# Varying a minibinder against a Paenibacillus DUF1854 protein

This site on a DUF1854 domain-containing protein from Paenibacillus poses a problem of mixed chemistry. Its loops expose phenylalanine, proline and leucine, while nearby strands carry arginines and a histidine among nonpolar residues. A binder has to cover the greasy surface without stripping polar groups of water and leaving them unpaired.

Target sequence: MHMIQLSRNFEGILEVEEEGKKYKGVKLIRTFPLTMPNQYISVRSEADEEITMIADLSLLEDESRREAEQELQRYYMIPTIEKIISLKRTGSEWLWVVDTSYGRTTFRMNEMHESLHPLSLVSWILSDIEGRRFIISDIQVLDGNSLKQWRKIN

Starting design, a helical minibinder of 81 residues: SKEDEEERVNLLVDMLDIVDRLKAGMAFSLKLKQIQAKELTEFQARFAKAGGDPDFTEAEVGPHRKALEAEVKREEAEAAQ

The predicted pose of the binder on its target:
């Protein structure tokens, strides 16, 4: 019987422990987001290798299940960007400050060309360094400052 | 409709999550790769049913689905050695 335990350290970084081994900075990936969103959850290392798989979230102990559900919700929740407040290069990353449907949010982005996905002629999906997603429903209707910021990278 | 539009967006986000991880070289087990190719096909089908443009999703997803299938075939051959 595999006992998989999830927890967060003092920095909020997700950790997994299985059979006495502890891995830090893990990601949780829904293998079947359409048909089985709470089953076959791949636990992946920083090196992008599968450490283990959670067969079903319901089998986890309460604390571990709560942490997994929170991480999956955070990762798969997708705010809509209503304004781009600022977009600045910071070292090797871009720092975004945006207004979203859930409030003002700041996120970091690496690899600009890999992190911006056109959905249509005017719609975009953005990915941050943590893997969170944001939607621009229609870039053409954002305000003038947002378009000024956007031109820095398009 | 609004329901159809929301469905299209949610489906595209899930498809791109898988595609982005494939582009980044994220390693999945062989079993999971086989199932993900089927899941991508299902996403495309549901996207079209919700009124989405199938040519758009085939352009965005198709090459990566096919590359995933080729990777699976290669790994199956390697595992047989």
């Amino acid at each position: 019987m595999h006992m998989i335990q999830l927890s967060r350290n003092f920095e909020g970084i997700l950790e997994v422990e299985e059979e006495g081994k502890k891995y830090k900075g893990v990601k949780l990936i829904r293998t079947f987001p359409l048909t089985m969103p709470n089953q076959y959850i791949s636990v992946r290392s920083e090196a992008d290798e599968e450490i283990t798989m959670i067969a079903d979230l319901s089998l986890l102990e309460d604390e571990s299940r709560r942490e997994a559900e929170q991480e999956l919700q955070r990762y798969y929740m997708i705010p809509t960007i209503e304004k781009i407040i600022s977009l600045k290069r910071t070292g090797s990353e871009w720092l975004w400050v945006v207004d979203t449907s859930y409030g003002r949010t700041t996120f970091r982005m690496n690899e600009m060309h890999e992190s911006l996905h056109p959905l249509s002629l005017v719609s975009w999906i953005l990915s941050d360094i943590e893997g969170r997603r944001f939607i621009i429903s229609d870039i053409q209707v954002l305000d003038g400052n947002s378009l000024k910021q956007w031109r820095k990278i398009n | 409709s609004k329901e159809d539009e929301e469905e299209r967006v949610n489906l595209l986000v899930d498809m791109l999550d898988i595609v982005d991880r494939l582009k980044a070289g994220m390693a999945f087990s062989l079993k999971l790769k086989q199932i993900q190719a089927k899941e991508l096909t299902e996403f495309q089908a549901r996207f079209a049913k919700a009124g989405g443009d199938p040519d758009f999703t085939e352009a965005e997803v198709g090459p990566h689905r096919k590359a995933l299938e080729a990777e699976v075939k290669r790994e199956e051959a390697e595992a047989a050695q």

All structures and effects described here are predictions from a model, and none has been checked in the laboratory. Each candidate is compared with the parent sequence, meaning the best design up to that point. Mutations are always in the binder, and target residues are labelled as such.

## Asp17Thr and Phe56Tyr

Asp17, in helix 1, forms a salt bridge with target Arg133, while Phe56, in helix 3, only grazes target Pro118. Together, Asp17Thr and Phe56Tyr are predicted to strengthen binding greatly, and this candidate becomes the parent sequence.

Thr17 lies against target Pro33 and hydrogen-bonds to target Arg133. Tyr56 rests on target His117 and Pro118, hydrogen-bonding to the histidine. Both side chains combine a hydroxyl with nonpolar surface, which plausibly suits a mixed site. The whole binder also shifts, however, and neither mutation can be credited alone.

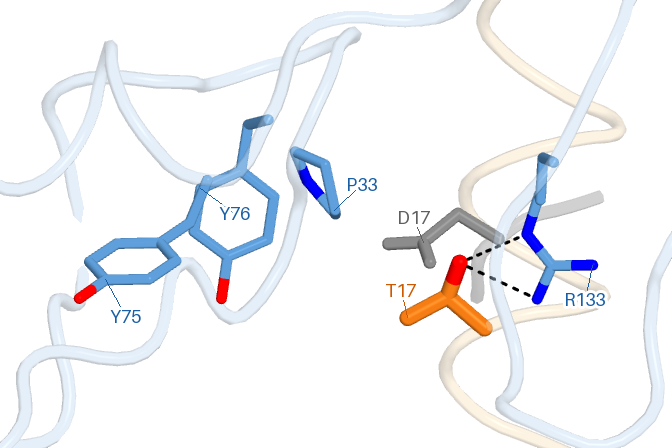
Asp17Thr, with the old side chain in gray, the new one in orange, and target Pro33, Tyr75, Tyr76 and Arg133 in blue. Only one of the repeated predictions is pictured each time, with dashes for its possible hydrogen bonds; only those that persist from model to model count as bonds in the text.

## Tyr56Arg

Tyr56Arg replaces the ring that meets target His117 and Pro118 with a flexible cation. Predicted affinity is about the same, so tyrosine stays. Arg56 keeps only the proline contact, while binder Arg8 and Phe47 gain packing against target Leu119, which may offset the loss.

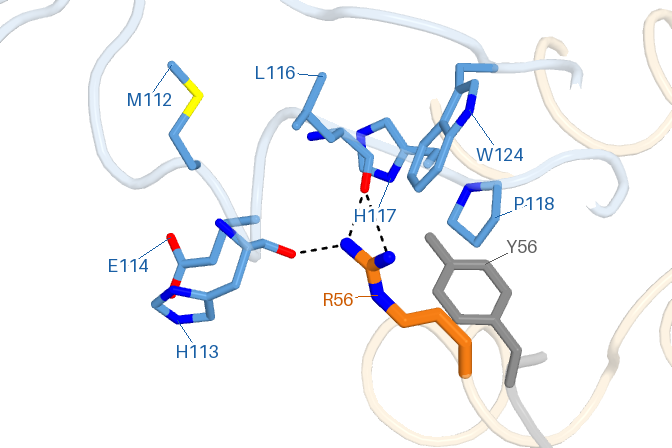
Tyr56Arg among target residues including Leu116, His117 and Pro118.

## Glu39Lys

Glu39, in helix 2, lies against target Phe32 and Met36, and Glu39Lys reverses its charge. The candidate comes out ahead in the prediction and is carried forward.

Lys39 touches the same residues, and binder Ile35 gains contact with target Met53. Lysine's longer hydrocarbon stem may suit these nonpolar neighbors, though the contacts offer no clear explanation.

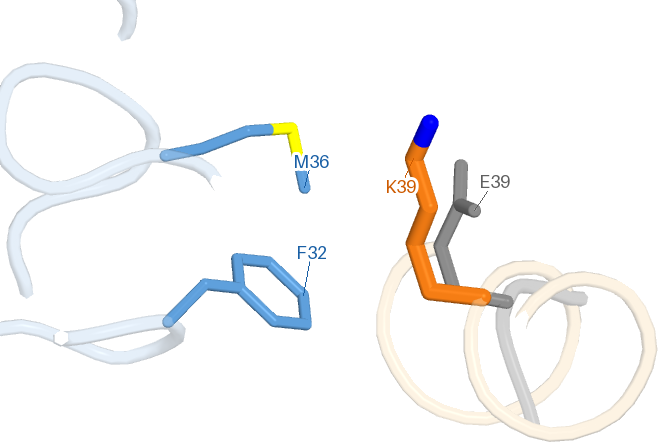
Glu39Lys beside target Phe32 and Met36.

## Asp14Glu and Ser29Asp

Asp14, in helix 1, sits against target Phe32, Leu34 and Thr35, hydrogen-bonding to that loop's backbone and the threonine side chain. Ser29, in the loop after helix 1, hydrogen-bonds to target Glu50. Combining Asp14Glu with Ser29Asp is computed to be unfavorable, and neither is kept.

Glu14 preserves the loop contacts, but Asp29 puts a negative charge beside target Glu50. Repulsion is a reasonable suspect, although binder Phe43 also loses contact with target Thr35 and Met36.

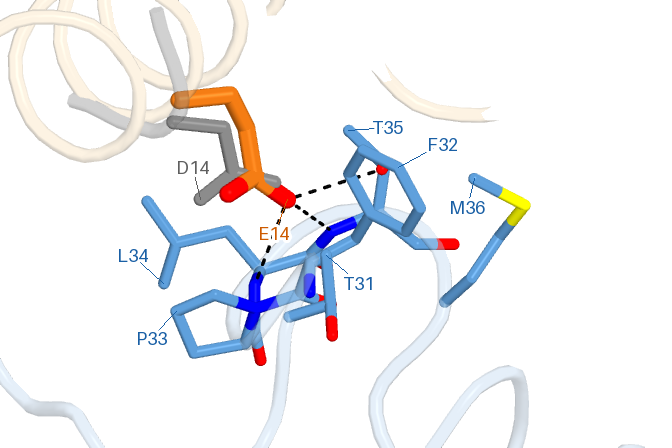
Asp14Glu at the target loop from Thr31 to Met36.

## Leu16Glu

Leu16, in helix 1, leans on target His117, and Leu16Glu makes this position acidic. The prediction is essentially unchanged, and the parent sequence stands. Glu16 hydrogen-bonds to the histidine, but binder Leu12 loses its packing against target Leu119 and Ile125. A new polar contact may simply be paid for by losses nearby.

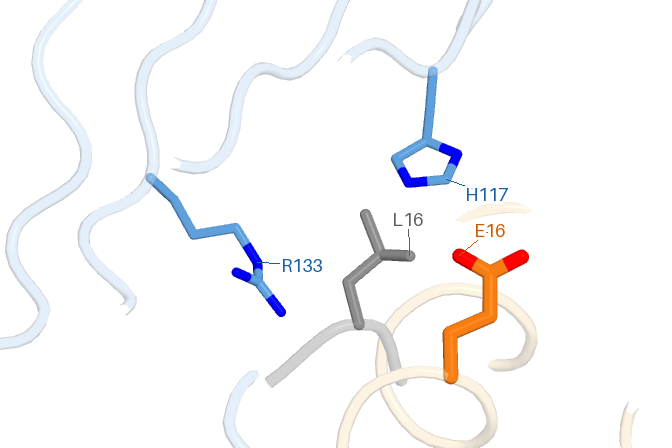
Leu16Glu with target His117 and Arg133.

## Asp14Phe and Leu32Thr

Asp14Phe puts an aromatic ring where aspartate bonds to target Leu34 and Thr35, and Leu32Thr shortens a helix 2 residue that touches target Glu50 and Met53. Predicted affinity is far lower, and the pair is dropped.

The binder cannot be placed reliably, so there are no new contacts to interpret. Lost hydrogen bonding, crowding at the loop or reduced nonpolar coverage could each contribute.

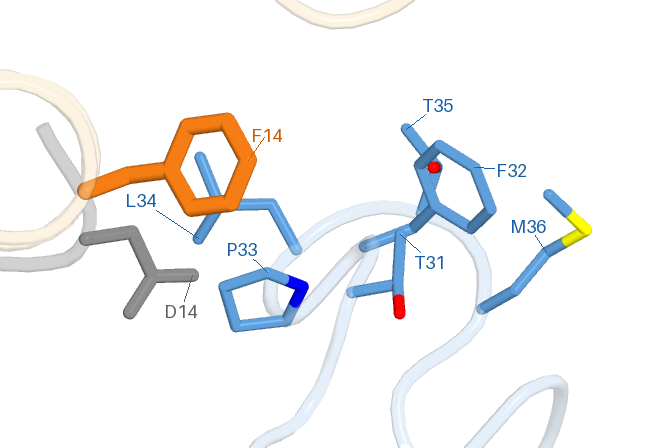
Asp14Phe with the target loop around Phe32, Leu34 and Thr35.

## Ser29Asn

Ser29 bonds to target Glu50 through both backbone and side chain, and Ser29Asn exchanges its hydroxyl for an amide. The candidate is level with the parent sequence in the prediction and is not adopted. Asn29 retains the backbone bond and rests against the glutamate, suggesting that the serine hydroxyl is dispensable.

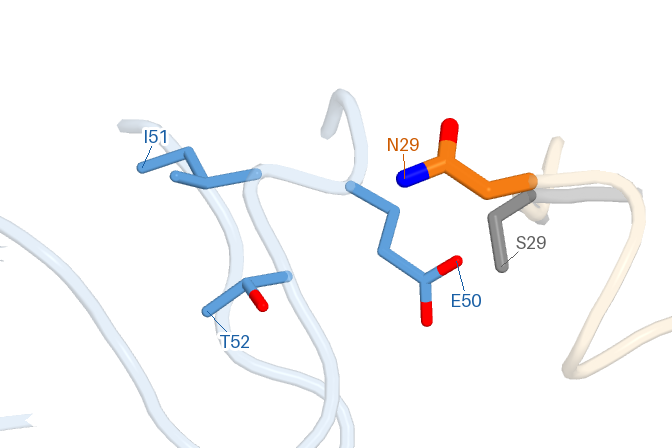
Ser29Asn near target Glu50, Ile51 and Thr52.

## Ala27Lys and Glu60Ala

Loop residue Ala27 hydrogen-bonds through its backbone to target Arg44, whereas Glu60, in helix 3, has no lasting target contact. With Ala27Lys and Glu60Ala, the candidate is a better predicted binder, and both mutations enter the parent sequence.

Lys27 keeps the backbone bond and Ala60 makes no steady contact, so the interface does not explain the gain. Both mutations make the binder's net charge more positive, which might matter at longer range.

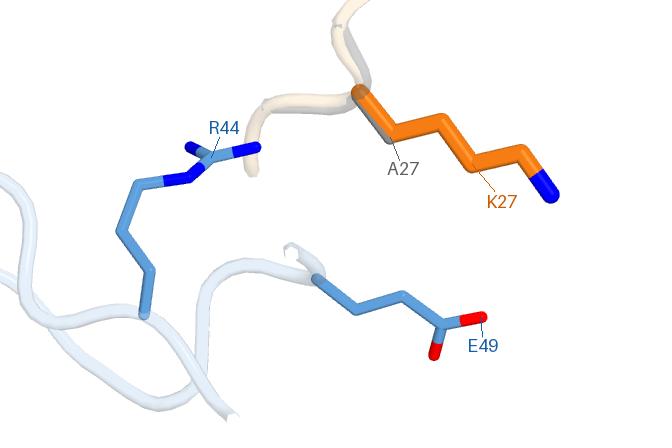
Ala27Lys alongside target Arg44 and Glu49.

## Met26Tyr

Met26, in the same loop, lies against target Arg44, and Met26Tyr gives it a rigid ring. The change is computed to be neutral, so methionine remains. Tyr26 touches target Ile29 instead, as does binder Arg21, in what looks like an even exchange of packing.

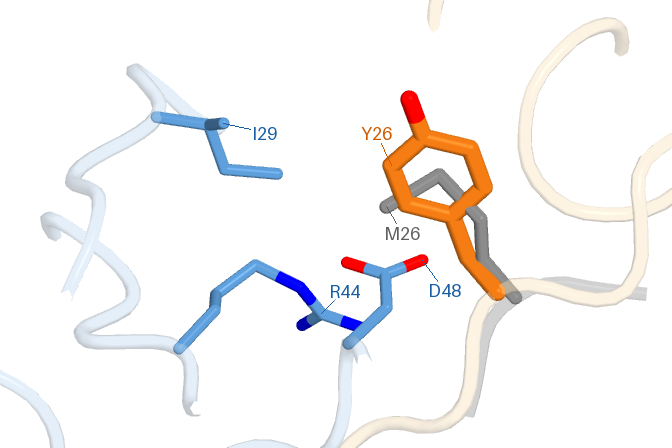
Met26Tyr with target Ile29, Arg44 and Asp48.

## Tyr56Glu

Tyr56Glu places an acid where tyrosine engages target His117 and Pro118. This is predicted to weaken binding, and tyrosine is retained.

Glu56 touches only the proline, and binder Leu12 also loses contact with target His117. Arginine at position 56 gave up the histidine contact without penalty, so that loss alone is an unlikely cause. Glutamate's negative charge or smaller surface may make the difference.

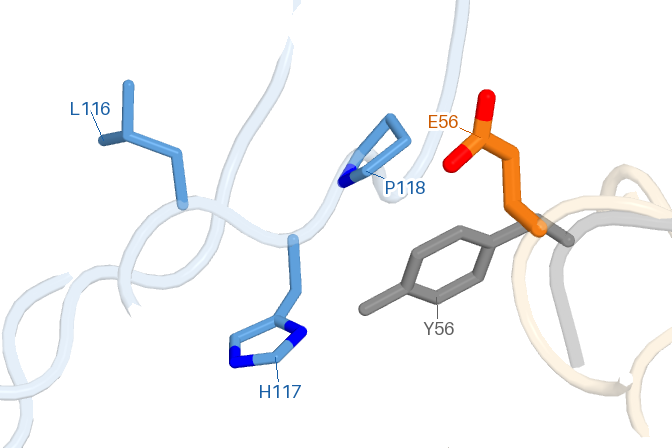
Tyr56Glu next to target Leu116, His117 and Pro118.

## Asn10Glu

Asn10, in helix 1, touches target Leu34, and Asn10Glu adds length and charge. Predicted affinity hardly moves, leaving the parent sequence in place. Glu10 makes the same contact, which probably depends little on the polar tip of the side chain.

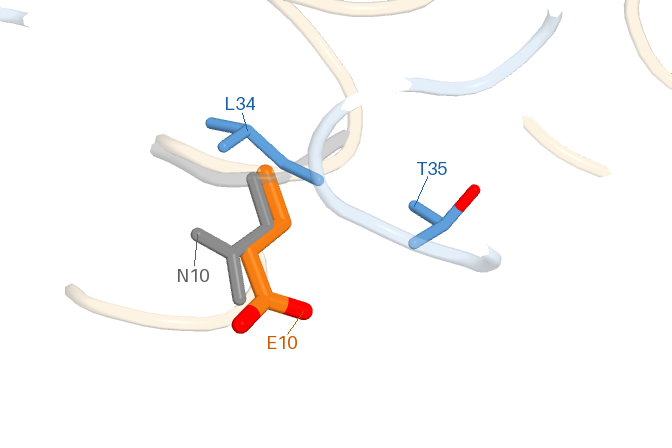
Asn10Glu beside target Leu34 and Thr35.

## Asp14Asn and Leu16Phe

Asp14Asn neutralizes the residue bonded to target Leu34 and Thr35, while Leu16Phe enlarges the one resting on target His117. The candidate comes out far behind in the prediction and is set aside.

Asn14 loses the bond to the backbone of target Thr35. Phe16 lies on target Ile125 and Arg133, and target His117 loses both its packing with binder Leu12 and its hydrogen bond with binder Tyr56. Disturbing both regions at once may account for the size of the drop.

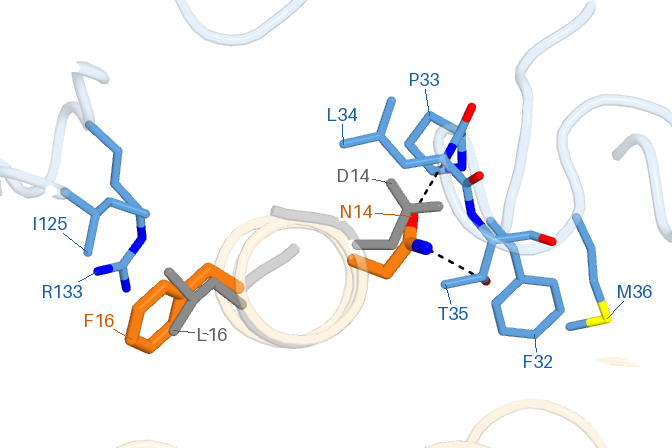
Asp14Asn and Leu16Phe with target residues including Leu34, Thr35, Ile125 and Arg133.

## Val13Leu

Val13, in helix 1, nestles among target Leu34, Ile78 and Arg133, and Val13Leu adds one carbon. The result is a poorer predicted binder, so valine stays.

Leu13 keeps those neighbors and also reaches target Ile125. The contacts alone do not explain the decline, but leucine's shape may fit this space less comfortably. Touching more of the target need not mean fitting it better.

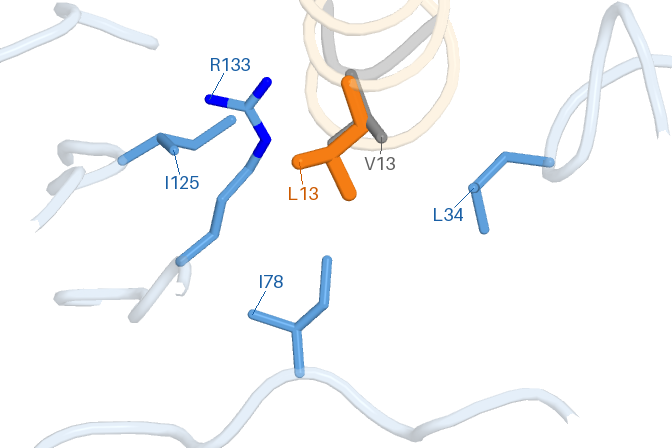
Val13Leu amid target Leu34, Ile78, Ile125 and Arg133.

## Arg8Trp and Leu12Thr

In helix 1, Arg8 touches target Leu119 and hydrogen-bonds to its backbone, while Leu12 covers target His117, Leu119 and Ile125. Predicted affinity is lower with Arg8Trp and Leu12Thr, and both are discarded.

Trp8 finds no stable contact, and the smaller Thr12 no longer reaches the histidine. Either change could loosen this end of the helix from the target.

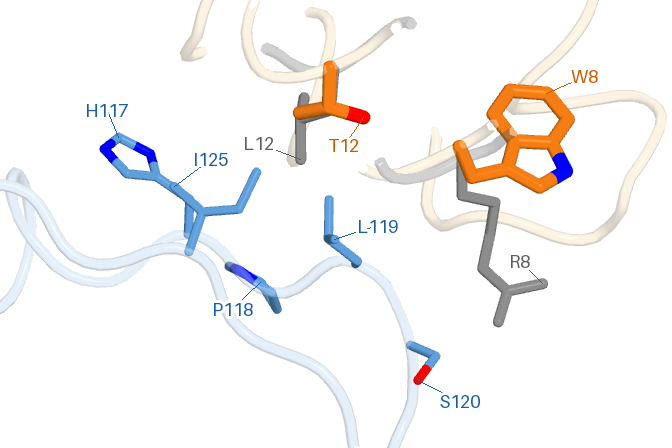
Arg8Trp and Leu12Thr with target His117 through Ser120 and Ile125.

## Thr17Val and Ser29His

In the current parent sequence, Thr17 only brushes target Pro33 and Arg133, and Ser29 bonds to target Glu50. Thr17Val removes a hydroxyl, and Ser29His introduces a ring. The pair is computed to be unfavorable and goes no further.

Val17 settles on target Pro33, and His29 contacts target Glu50 and Ile51, but binder Arg21 loses its bond to the backbone of target Thr31. These changes point to no clear cause in either mutation.

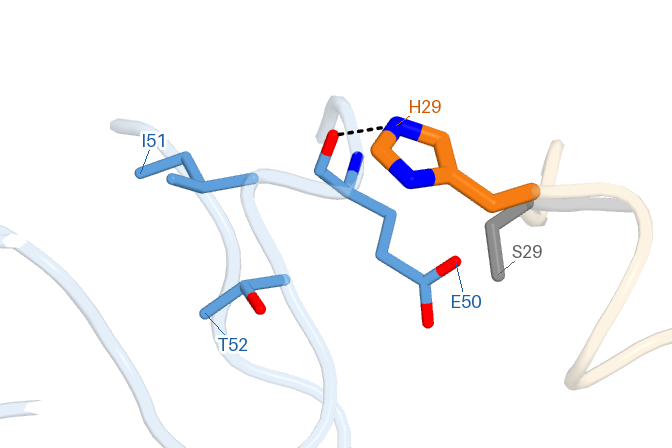
Ser29His near target Glu50, Ile51 and Thr52.

## Leu16Asp and Asp20Tyr

Leu16 touches target His117, and Asp20, a helical turn away, forms a salt bridge with target Arg133. Leu16Asp with Asp20Tyr is predicted to weaken binding, so the parent sequence is unchanged.

Asp16 takes over the salt bridge, and Tyr20 lies against the arginine. Meanwhile, binder Arg8 and Val9 lose hold of target Leu119, suggesting that the relocated bridge comes with a less favorable seating of the helix.

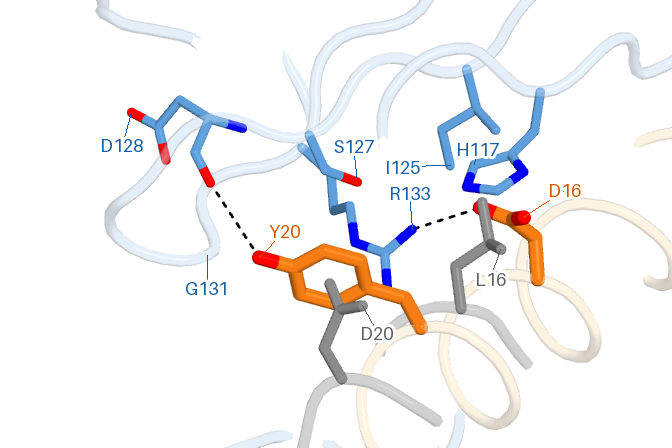
Leu16Asp and Asp20Tyr with target residues including His117, Ile125 and Arg133.

## Arg21Glu and Leu32Glu

Arg21, in helix 1, bonds to the backbone of target Arg30 and Thr31, and Leu32 sits against target Ser42, Glu50 and Met53. Arg21Glu and Leu32Glu make both acidic. This candidate falls behind in the prediction and is not kept.

Glu21 forms a salt bridge with target Arg44, which loses its bond to binder Lys27. Glu32 hydrogen-bonds to target Thr31 and Ser42 but lies close to target Glu50. Repulsion and the lost backbone bonds may outweigh the new pairings.

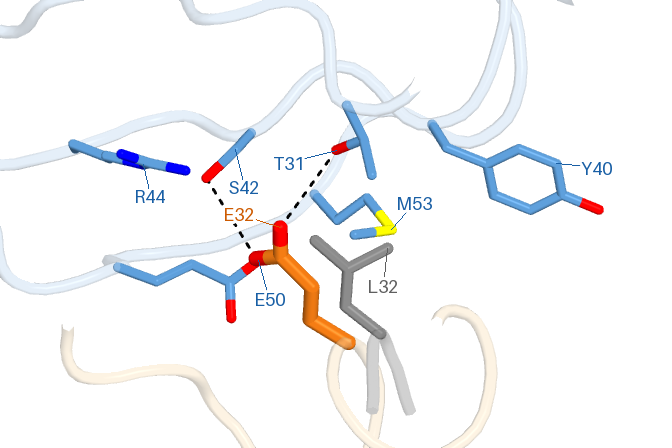
Leu32Glu among target residues including Thr31, Ser42, Glu50 and Met53.

## Asp14His

Asp14His puts an imidazole in place of the carboxylate that meets target Phe32, Leu34 and Thr35. Predicted binding is much the same, and aspartate is retained.

His14 touches the same residues but, of the hydrogen bonds, keeps only that to the backbone of target Leu34. A negative charge therefore seems unnecessary here, a reason not to blame position 14 alone for the earlier paired losses.

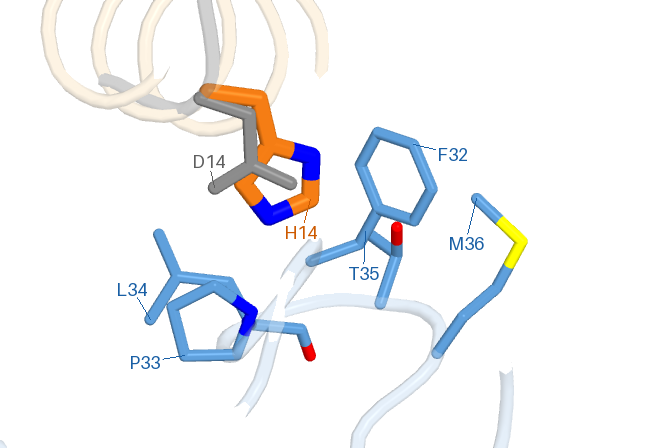
Asp14His at the target loop from Phe32 to Met36.

## Val9Tyr and Gln36Ser

Val9, in helix 1, contacts target Leu119 and Ile135, and Gln36, in helix 2, rests on target Thr31. Val9Tyr and Gln36Ser together give a poorer predicted binder, and neither is adopted.

Tyr9 keeps target Ile135 but trades target Leu119 for target Leu34 and Ile78, while Ser36 scarcely reaches the surface. Added bulk at one position or lost reach at the other could be responsible.

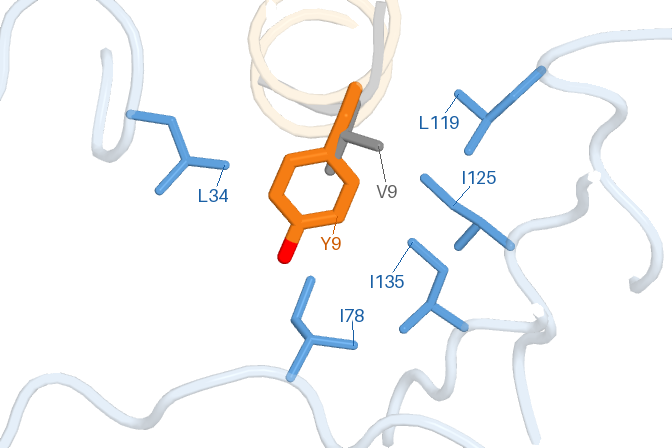
Val9Tyr with target Leu34, Ile78, Leu119, Ile125 and Ile135.

## The resulting design

The best design overall carries Asp17Thr, Ala27Lys, Glu39Lys, Phe56Tyr and Glu60Ala. It comes out far ahead of the start in the prediction, and its interface is modelled with confidence.

Final sequence: SKEDEEERVNLLVDMLTIVDRLKAGMKFSLKLKQIQAKKLTEFQARFAKAGGDPDYTEAAVGPHRKALEAEVKREEAEAAQ

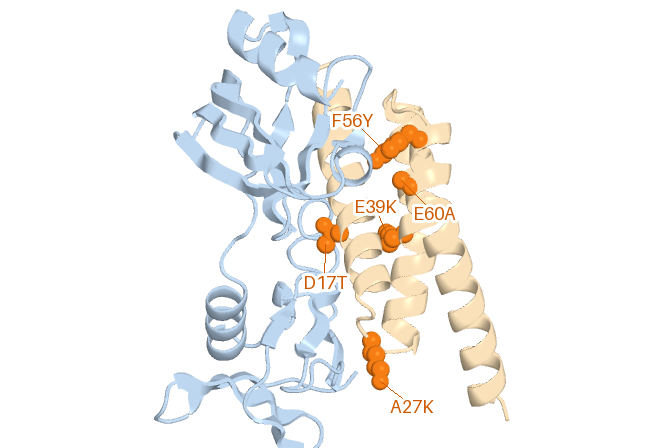
The whole final complex, with the target in pale blue, the binder in pale orange and the side chains that differ from the start as orange spheres.

## What this target wants from a binder

The predictions favor compact nonpolar side chains along helix 1, where binder Val9, Leu12 and Val13 cover target Leu34, Ile78, Leu119, Ile125 and Ile135. Even leucine is less favorable than valine at position 13. On helix 2, binder Leu32, Ile35 and Phe43 extend the coverage to target Phe32, Met36 and Met53, and lysine is preferred to glutamate at position 39.

Around this packing, the favored design supplies polar partners. Binder Arg8 and Arg21 bond to target backbone, Asp20 pairs with target Arg133, and the backbone at positions 27 and 29 engages target Arg44 and Glu50. Aspartate or histidine serves at binder position 14, serine or asparagine at 29, and tyrosine or arginine at 56. The largest predicted gain belongs jointly to Thr17 and Tyr56, with a further joint gain from Lys27 and Ala60.

The predictions argue against glutamate at binder position 56. Less firmly, because the mutations come in pairs, they also discourage acids at 29 or 32 beside target Glu50, threonine in place of Leu12 or Leu32, and large aromatic residues along the contact face of helix 1.